Researcher: The target is a C_GCAxxG_C_C family protein from Eubacteriales, or possibly one domain of it. Its site combines helices and loops, with hydrophobic side chains among polar groups. The starting design is a 63-residue minibinder.

Target: MSKKVESAIDLFSNGSNCSQAVFATFCENYGINKEQAFKIACGFGGGIRSGEVCGAVSGAVMVIGLKYGNENFDDLEVKKLCCAKTVEFINCFKVKYNSIVCRELLGIDIFVGDGMKLANEKGLFKTTCVDMIRSAVEILEEQGY

Starting design: DSAPELLERAINEALDNLRDNGFSERRVRLLRRELRRRTRGVDVRTLEQAESVVYRILAQYVV

How do they meet?

Modeller: All structures and binding effects here are inferred by computation, not observed. The binder's first helix lies against target Asn120 to Lys126, and the following loop and second helix meet Phe12 to Gly15. Its third helix and tail reach target Gly46, Arg49, Ile110, Phe111, Met116 and Phe125. Each design is compared with the template, the best so far.

Researcher: What does L18S do?

Modeller: Predicted affinity is lower, so the starting design remains the template. In the first helix, Leu18 packs against target Asn120, whereas serine hydrogen-bonds to it. Binder Asn21 also loses its packing on target Lys126, and Phe23 on target Phe12. The new bond apparently does not compensate for the looser fit nearby.

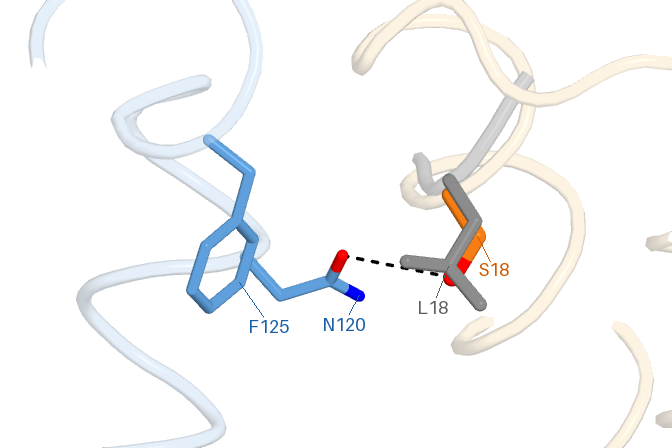
L18S beside target Asn120 and Phe125, with the old side chain gray, the new one orange and target residues blue. In every panel, a dashed line is a polar contact in that particular model; the description keeps to bonds found in a majority of the models.

Researcher: And A14M/N21D/R26K?

Modeller: It is a much poorer predicted binder, with no reliable placement on the target. In the template's first helix, Ala14 bonds through its backbone to target Asn120, and Asn21 bonds to the backbone of target Asn120, Phe125 and Lys126. Arg26, in the second helix, has no stable contact. Aspartate lacks the amide's hydrogen donor, a plausible cause, though the substitutions cannot be separated.

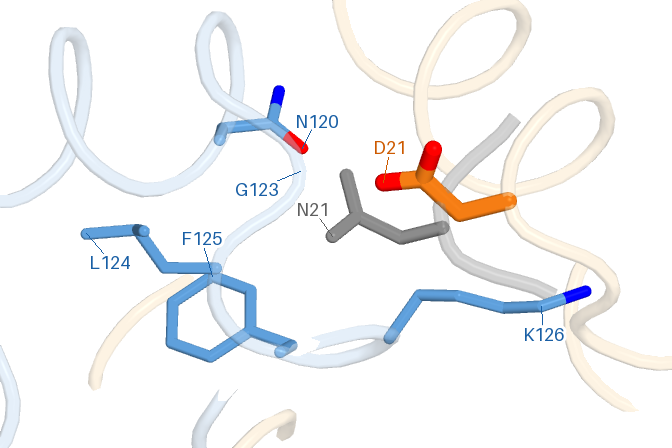
N21D with target Asn120, Gly123, Phe125 and Lys126.

Researcher: How does L18A/D20Y/L58V fare?

Modeller: Predicted affinity is about the same, and the template stays. Ala18 only grazes target Asn120, while Tyr20 keeps the backbone bond to target Lys126 and adds packing there and on Gly123. Val58, in the third helix, sits closer against target Met116. Binder Ala14 and Asn21 each lose a bond to Asn120, so gains and losses may cancel.

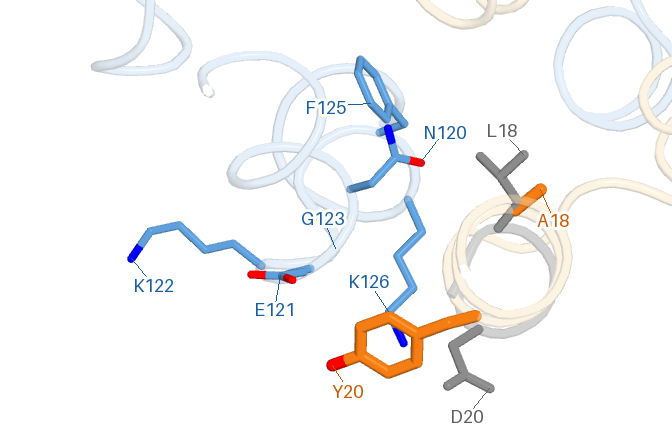
D20Y and L18A near target Asn120, Gly123 and Lys126.

Researcher: What about S24T alone?

Modeller: Predicted affinity is essentially unchanged. In the loop after the first helix, Ser24 makes a backbone-to-backbone bond with target Ser13 and a hydrogen bond to Asn14. Threonine keeps both and adds packing and another bond to Ser13, but binder Gly22 loses its own bond to that residue. Serine stays.

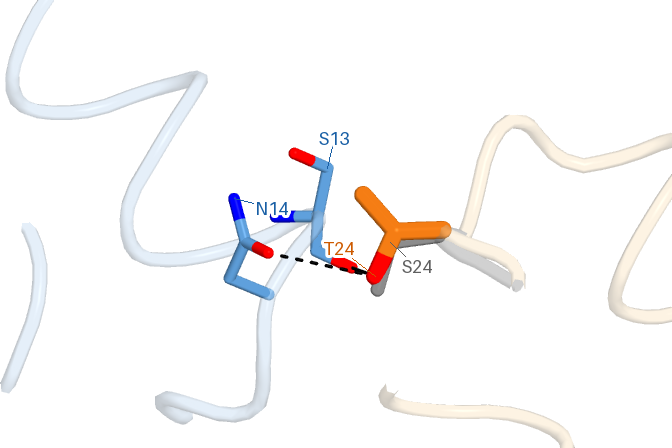
S24T beside target Ser13 and Asn14.

Researcher: What happens with S24A/R27A/V62A?

Modeller: It is a comparable predicted binder and is not adopted. Ala24 retains the backbone bond to target Ser13 without the bond to Asn14. In the second helix, Ala27 gives up arginine's bonds to the backbone of target Phe12 and Gly15. In the tail, Ala62 loses most of valine's packing on target Met116 and Phe125. These side chains seem to contribute little overall.

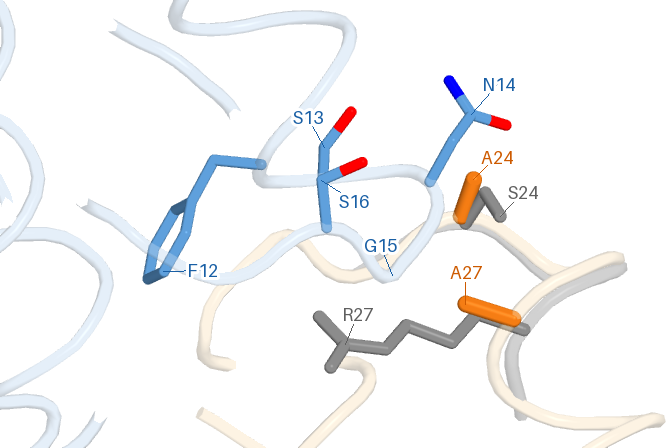
R27A and S24A along target Phe12 to Ser16.

Researcher: And A14N/G22A?

Modeller: Predicted affinity is far lower, and no dependable bound arrangement emerges. In the template, Ala14 and the loop's Gly22 bond through their backbones to target Asn120 and Ser13, respectively. The loop may need glycine's flexibility, or position 14 may lack room for asparagine.

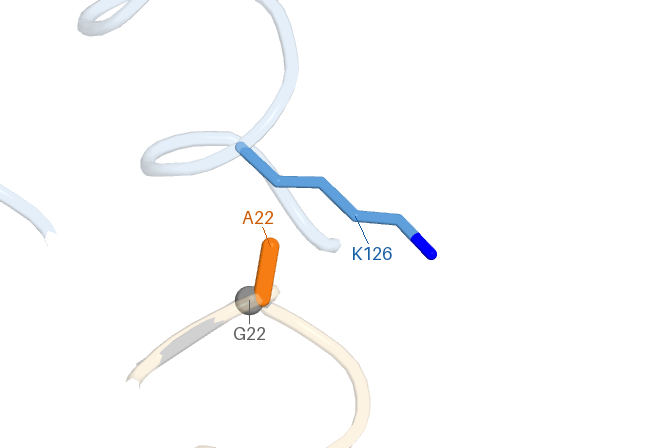
G22A near target Lys126.

Researcher: What does N21F/S24H give?

Modeller: A poorer predicted binder. Phe21 rests on target Lys122, Gly123 and Lys126 but cannot make asparagine's hydrogen bonds. His24 still bonds to target Asn14, yet loses the backbone pairing with Ser13. Either loss could matter, and the added packing evidently falls short.

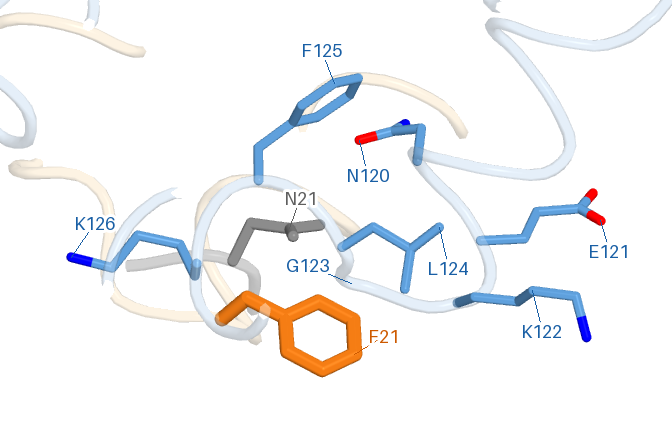
N21F against target Asn120 to Lys126.

Researcher: How about L18S/F23D/V63L?

Modeller: Predicted affinity is much lower, and the binder cannot be placed with confidence. The template's Phe23, in the loop, packs on target Phe12, Ser13 and Phe125, and its terminal Val63 on Gly46, Ile110 and Phe125. Aspartate would put a charge beside aromatic rings, which is probably costly. However, L18S is already unfavorable alone, and the effect of Leu63 is unknown.

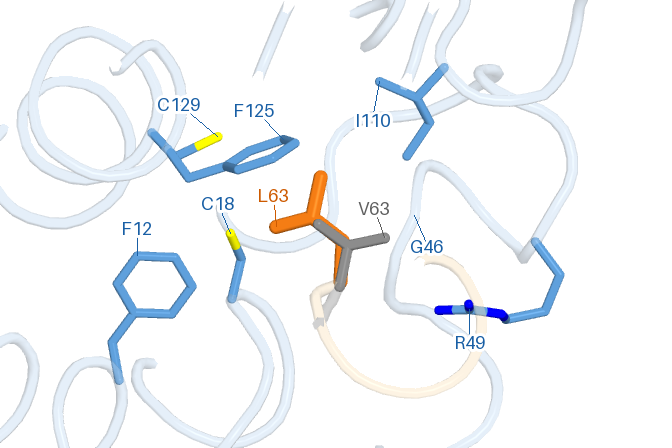
V63L among target Phe12, Gly46, Arg49, Ile110 and Phe125.

Researcher: And Y55K by itself?

Modeller: That makes a far poorer predicted binder, lacking any trustworthy bound position. Tyr55, in the third helix, lies across target Met116, Lys117 and Asn120 and hydrogen-bonds to Asn120. Lysine removes the broad ring and brings a positive charge near Lys117. Both probably hurt, and this single substitution marks the tyrosine as important.

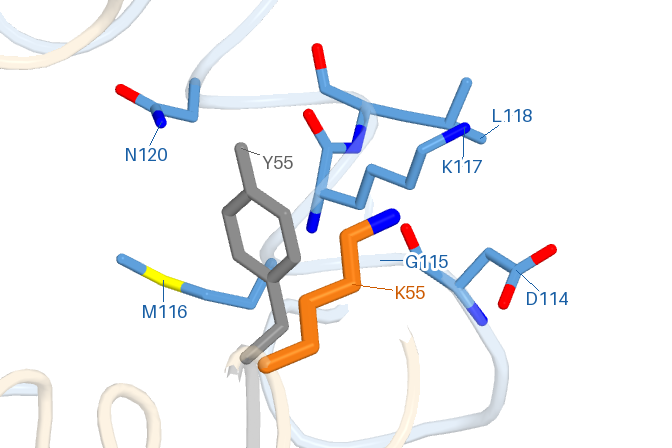
Y55K laid onto the template's pose, near target Met116, Lys117 and Asn120.

Researcher: What comes of V28L/V63I?

Modeller: Predicted affinity is higher, and this becomes the template. Ile63 keeps valine's packing and its backbone bond to target Arg49, reaches further to Phe12 and Cys129, and gains a backbone pairing with Gly46. Fuller occupation of this hydrophobic pocket is the likely explanation. Position 28, in the second helix, has no lasting target contact either way, but could act through the fold.

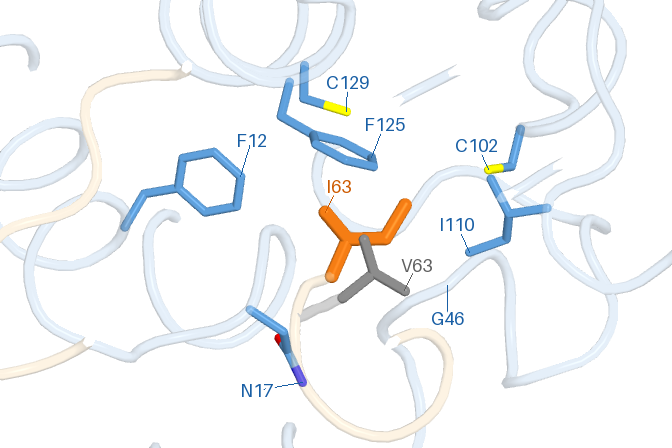
V63I with target Phe12, Gly46, Ile110, Phe125 and Cys129.

Researcher: How does N21L/V62L compare?

Modeller: It is a much poorer predicted binder. Leu21 touches target Gly123 and Lys126 but makes none of asparagine's hydrogen bonds. Leu62 packs on target Met116 and Phe125 as valine does, while binder Leu18 loses its hold on Phe125, and Ile63 on target Cys129. The missing amide is the likelier cause, although it is not isolated.

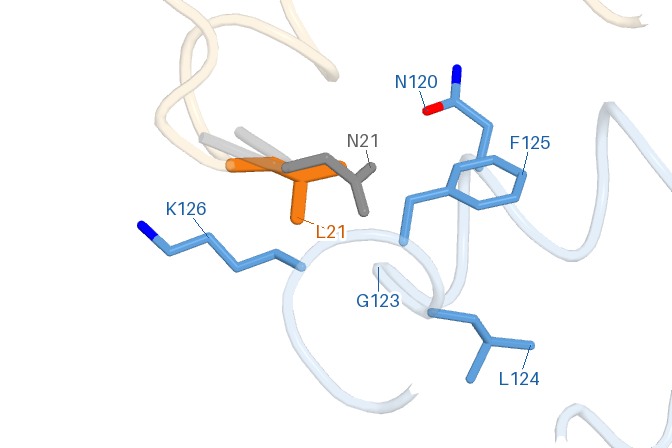
N21L beside target Asn120, Gly123, Phe125 and Lys126.

Researcher: And F23A/S24T/R27L?

Modeller: Predicted affinity is lower. Ala23 loses the ring's packing on target Phe12 and Phe125 and just brushes Ser13. Thr24 preserves the main bonds to target Ser13 and Asn14, and Leu27 packs on Asn14 and Gly15 without arginine's bond to Phe12. Since earlier designs tolerate Thr24 and the loss of Arg27, suspicion falls on position 23.

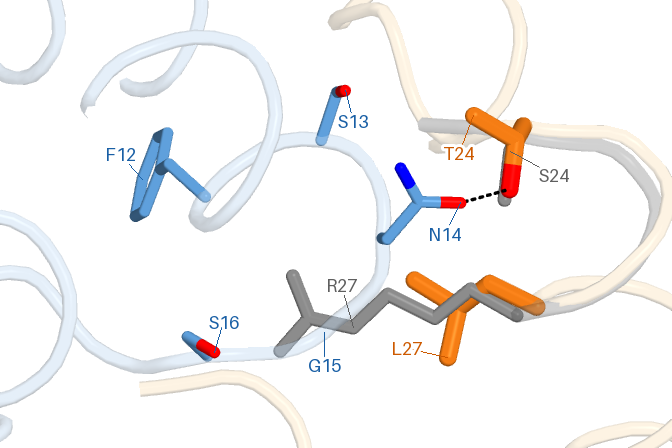
R27L and S24T along target Phe12 to Ser16.

Researcher: What does A59G do?

Modeller: It gives a poorer predicted binder. Gly59, in the third helix, retains the backbone bond to target Arg49, but alanine's packing on Phe111 and Met116 disappears. Binder Ile63 also loses touch with target Cys129. The methyl group probably fills a small gap, and glycine may loosen the helix too.

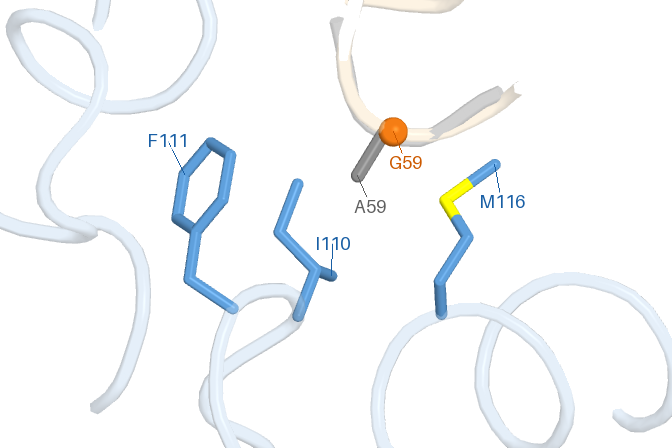
A59G near target Ile110, Phe111 and Met116.

Researcher: What about N21Q?

Modeller: Predicted affinity is higher, so Gln21 joins Leu28 and Ile63 in the template. Glutamine keeps the bonds to the backbone of target Asn120, Phe125 and Lys126 and to the Asn120 side chain, and adds packing on Lys126. Binder Arg27 gains bonds to target Gly15 and Ser16, while Leu18 and Asp20 lose backbone bonds to the target. The longer side chain may present the same amide at a more comfortable distance.

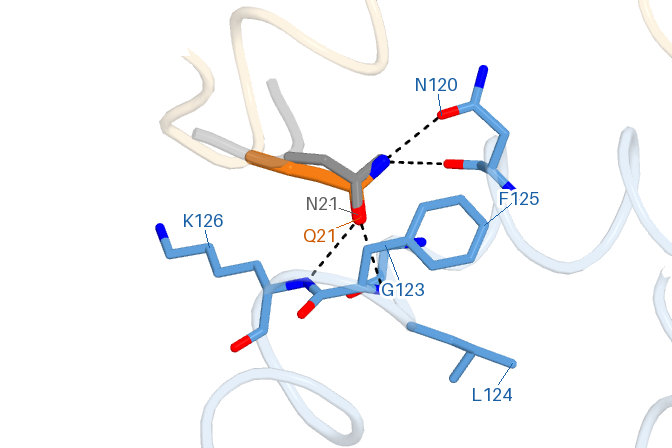
N21Q with target Asn120, Gly123, Phe125 and Lys126.

Researcher: And R27F/V62I?

Modeller: Predicted affinity holds about level, and the template stays. Phe27 packs on target Asn14 and Gly15 but drops arginine's bonds to the backbone of Phe12, Gly15 and Ser16. Ile62 meets target Met116 and Phe125 just as valine does. The arginine's bonds again look dispensable, perhaps because water competes for them.

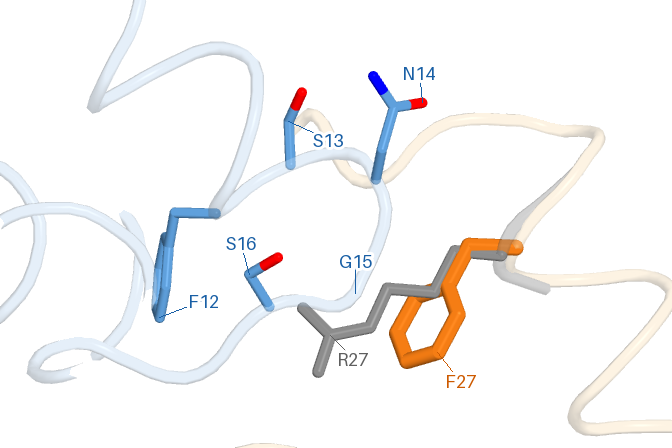
R27F along target Phe12 to Ser16.

Researcher: Does V42I change anything?

Modeller: It is an equivalent predicted binder, and valine stays. Position 42 lies in a binder loop where neither side chain has a persistent target contact, which fits the lack of effect.

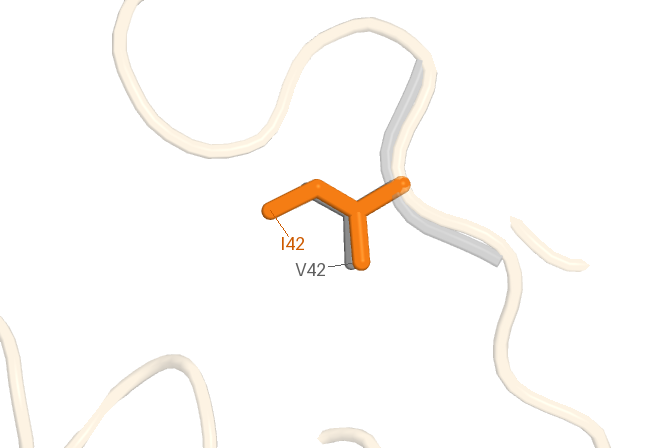
V42I, with no target residue close enough to be drawn.

Researcher: What does S24T do on this template?

Modeller: Predicted affinity is again about the same. Thr24 keeps the backbone pairing with target Ser13 and the bond to Asn14, and adds packing on Ser13, while binder Gly22 loses its bond there. The extra methyl seems to offer no net benefit, so serine remains.

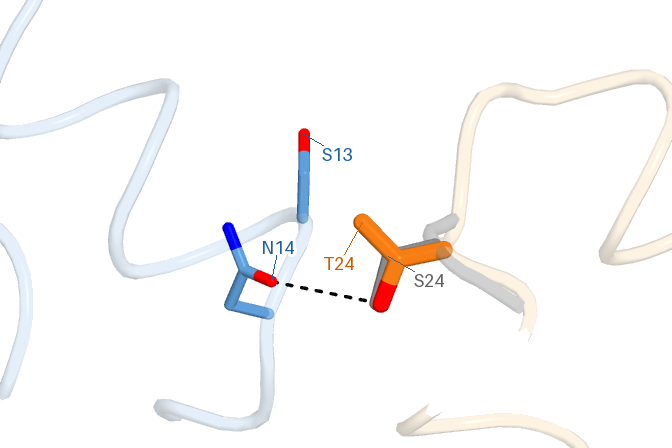
S24T next to target Ser13 and Asn14.

Researcher: How does N17H/R27W/L30A fare?

Modeller: It is a better predicted binder and becomes the template. In the first helix, His17 extends asparagine's packing on target Asn120 to Glu121. Trp27 lies on target Asn14 and Gly15 without arginine's hydrogen bonds, and position 30, in the second helix, makes no steady contact before or after. The rings may cover more surface, but Phe27 has the same partners in a design with no gain, so the contacts do not settle the credit.

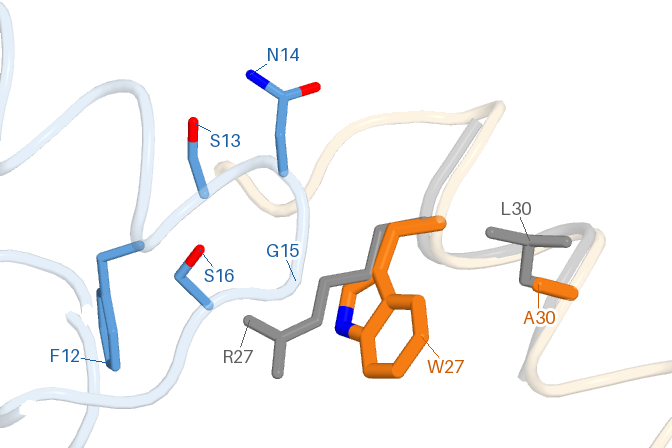
R27W and L30A, shown with target Phe12 to Ser16.

Researcher: And F23V/L58I/I63R?

Modeller: Predicted affinity is far lower. Val23 loses contact with target Phe12 and Phe125, while Ile58 packs more closely on target Met116. Arg63 still reaches target Arg49, Ile110, Phe125 and Cys129, but loses Phe12 and Gly46. Binder Leu18 and Val62 also come away from Phe125. Removing the ring and putting a charge in the pocket could each disrupt this hydrophobic cluster.

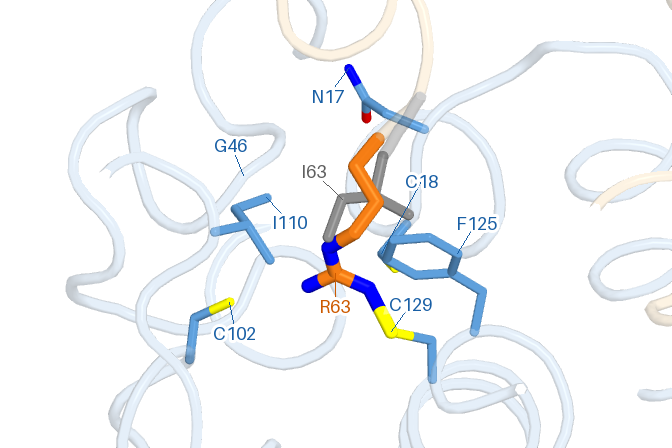
I63R among target Gly46, Ile110, Phe125 and Cys129.

Researcher: Which design is best overall?

Modeller: The one carrying N17H/N21Q/R27W/V28L/L30A/V63I. It is a far better predicted binder than the start, and its interface is modelled with confidence.

Final design: DSAPELLERAINEALDHLRDQGFSERWLRALRRELRRRTRGVDVRTLEQAESVVYRILAQYVI

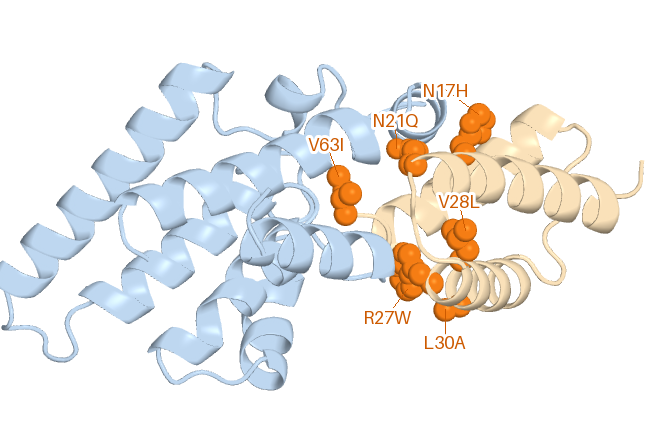
The whole final complex, with the target pale blue, the binder pale orange and side chains that differ from the start as orange spheres.

Researcher: What does this target want from a binder?

Modeller: The predictions favor hydrophobic packing around target Phe12, Ile110, Met116 and Phe125, alongside hydrogen bonds to the stretch from Asn120 to Lys126. On the binder, that means an amide at 21, preferably glutamine, tyrosine at 55 and alanine's methyl at 59. Leucine is preferred to serine at 18. Phenylalanine at 23 and isoleucine at 63 also look favorable, though that evidence comes from combined substitutions, as does the support for His17 and Trp27.

Binder positions 24, 27 and 62 accept several side chains, with the backbone pairing between position 24 and target Ser13 probably worth preserving. The predictions argue against lysine at 55 and glycine at 59. Less directly, they disfavor enlarging Ala14 or Gly22, replacing the amide at 21 with an acidic or hydrophobic group, shrinking Phe23, and placing a charge at 23 or 63.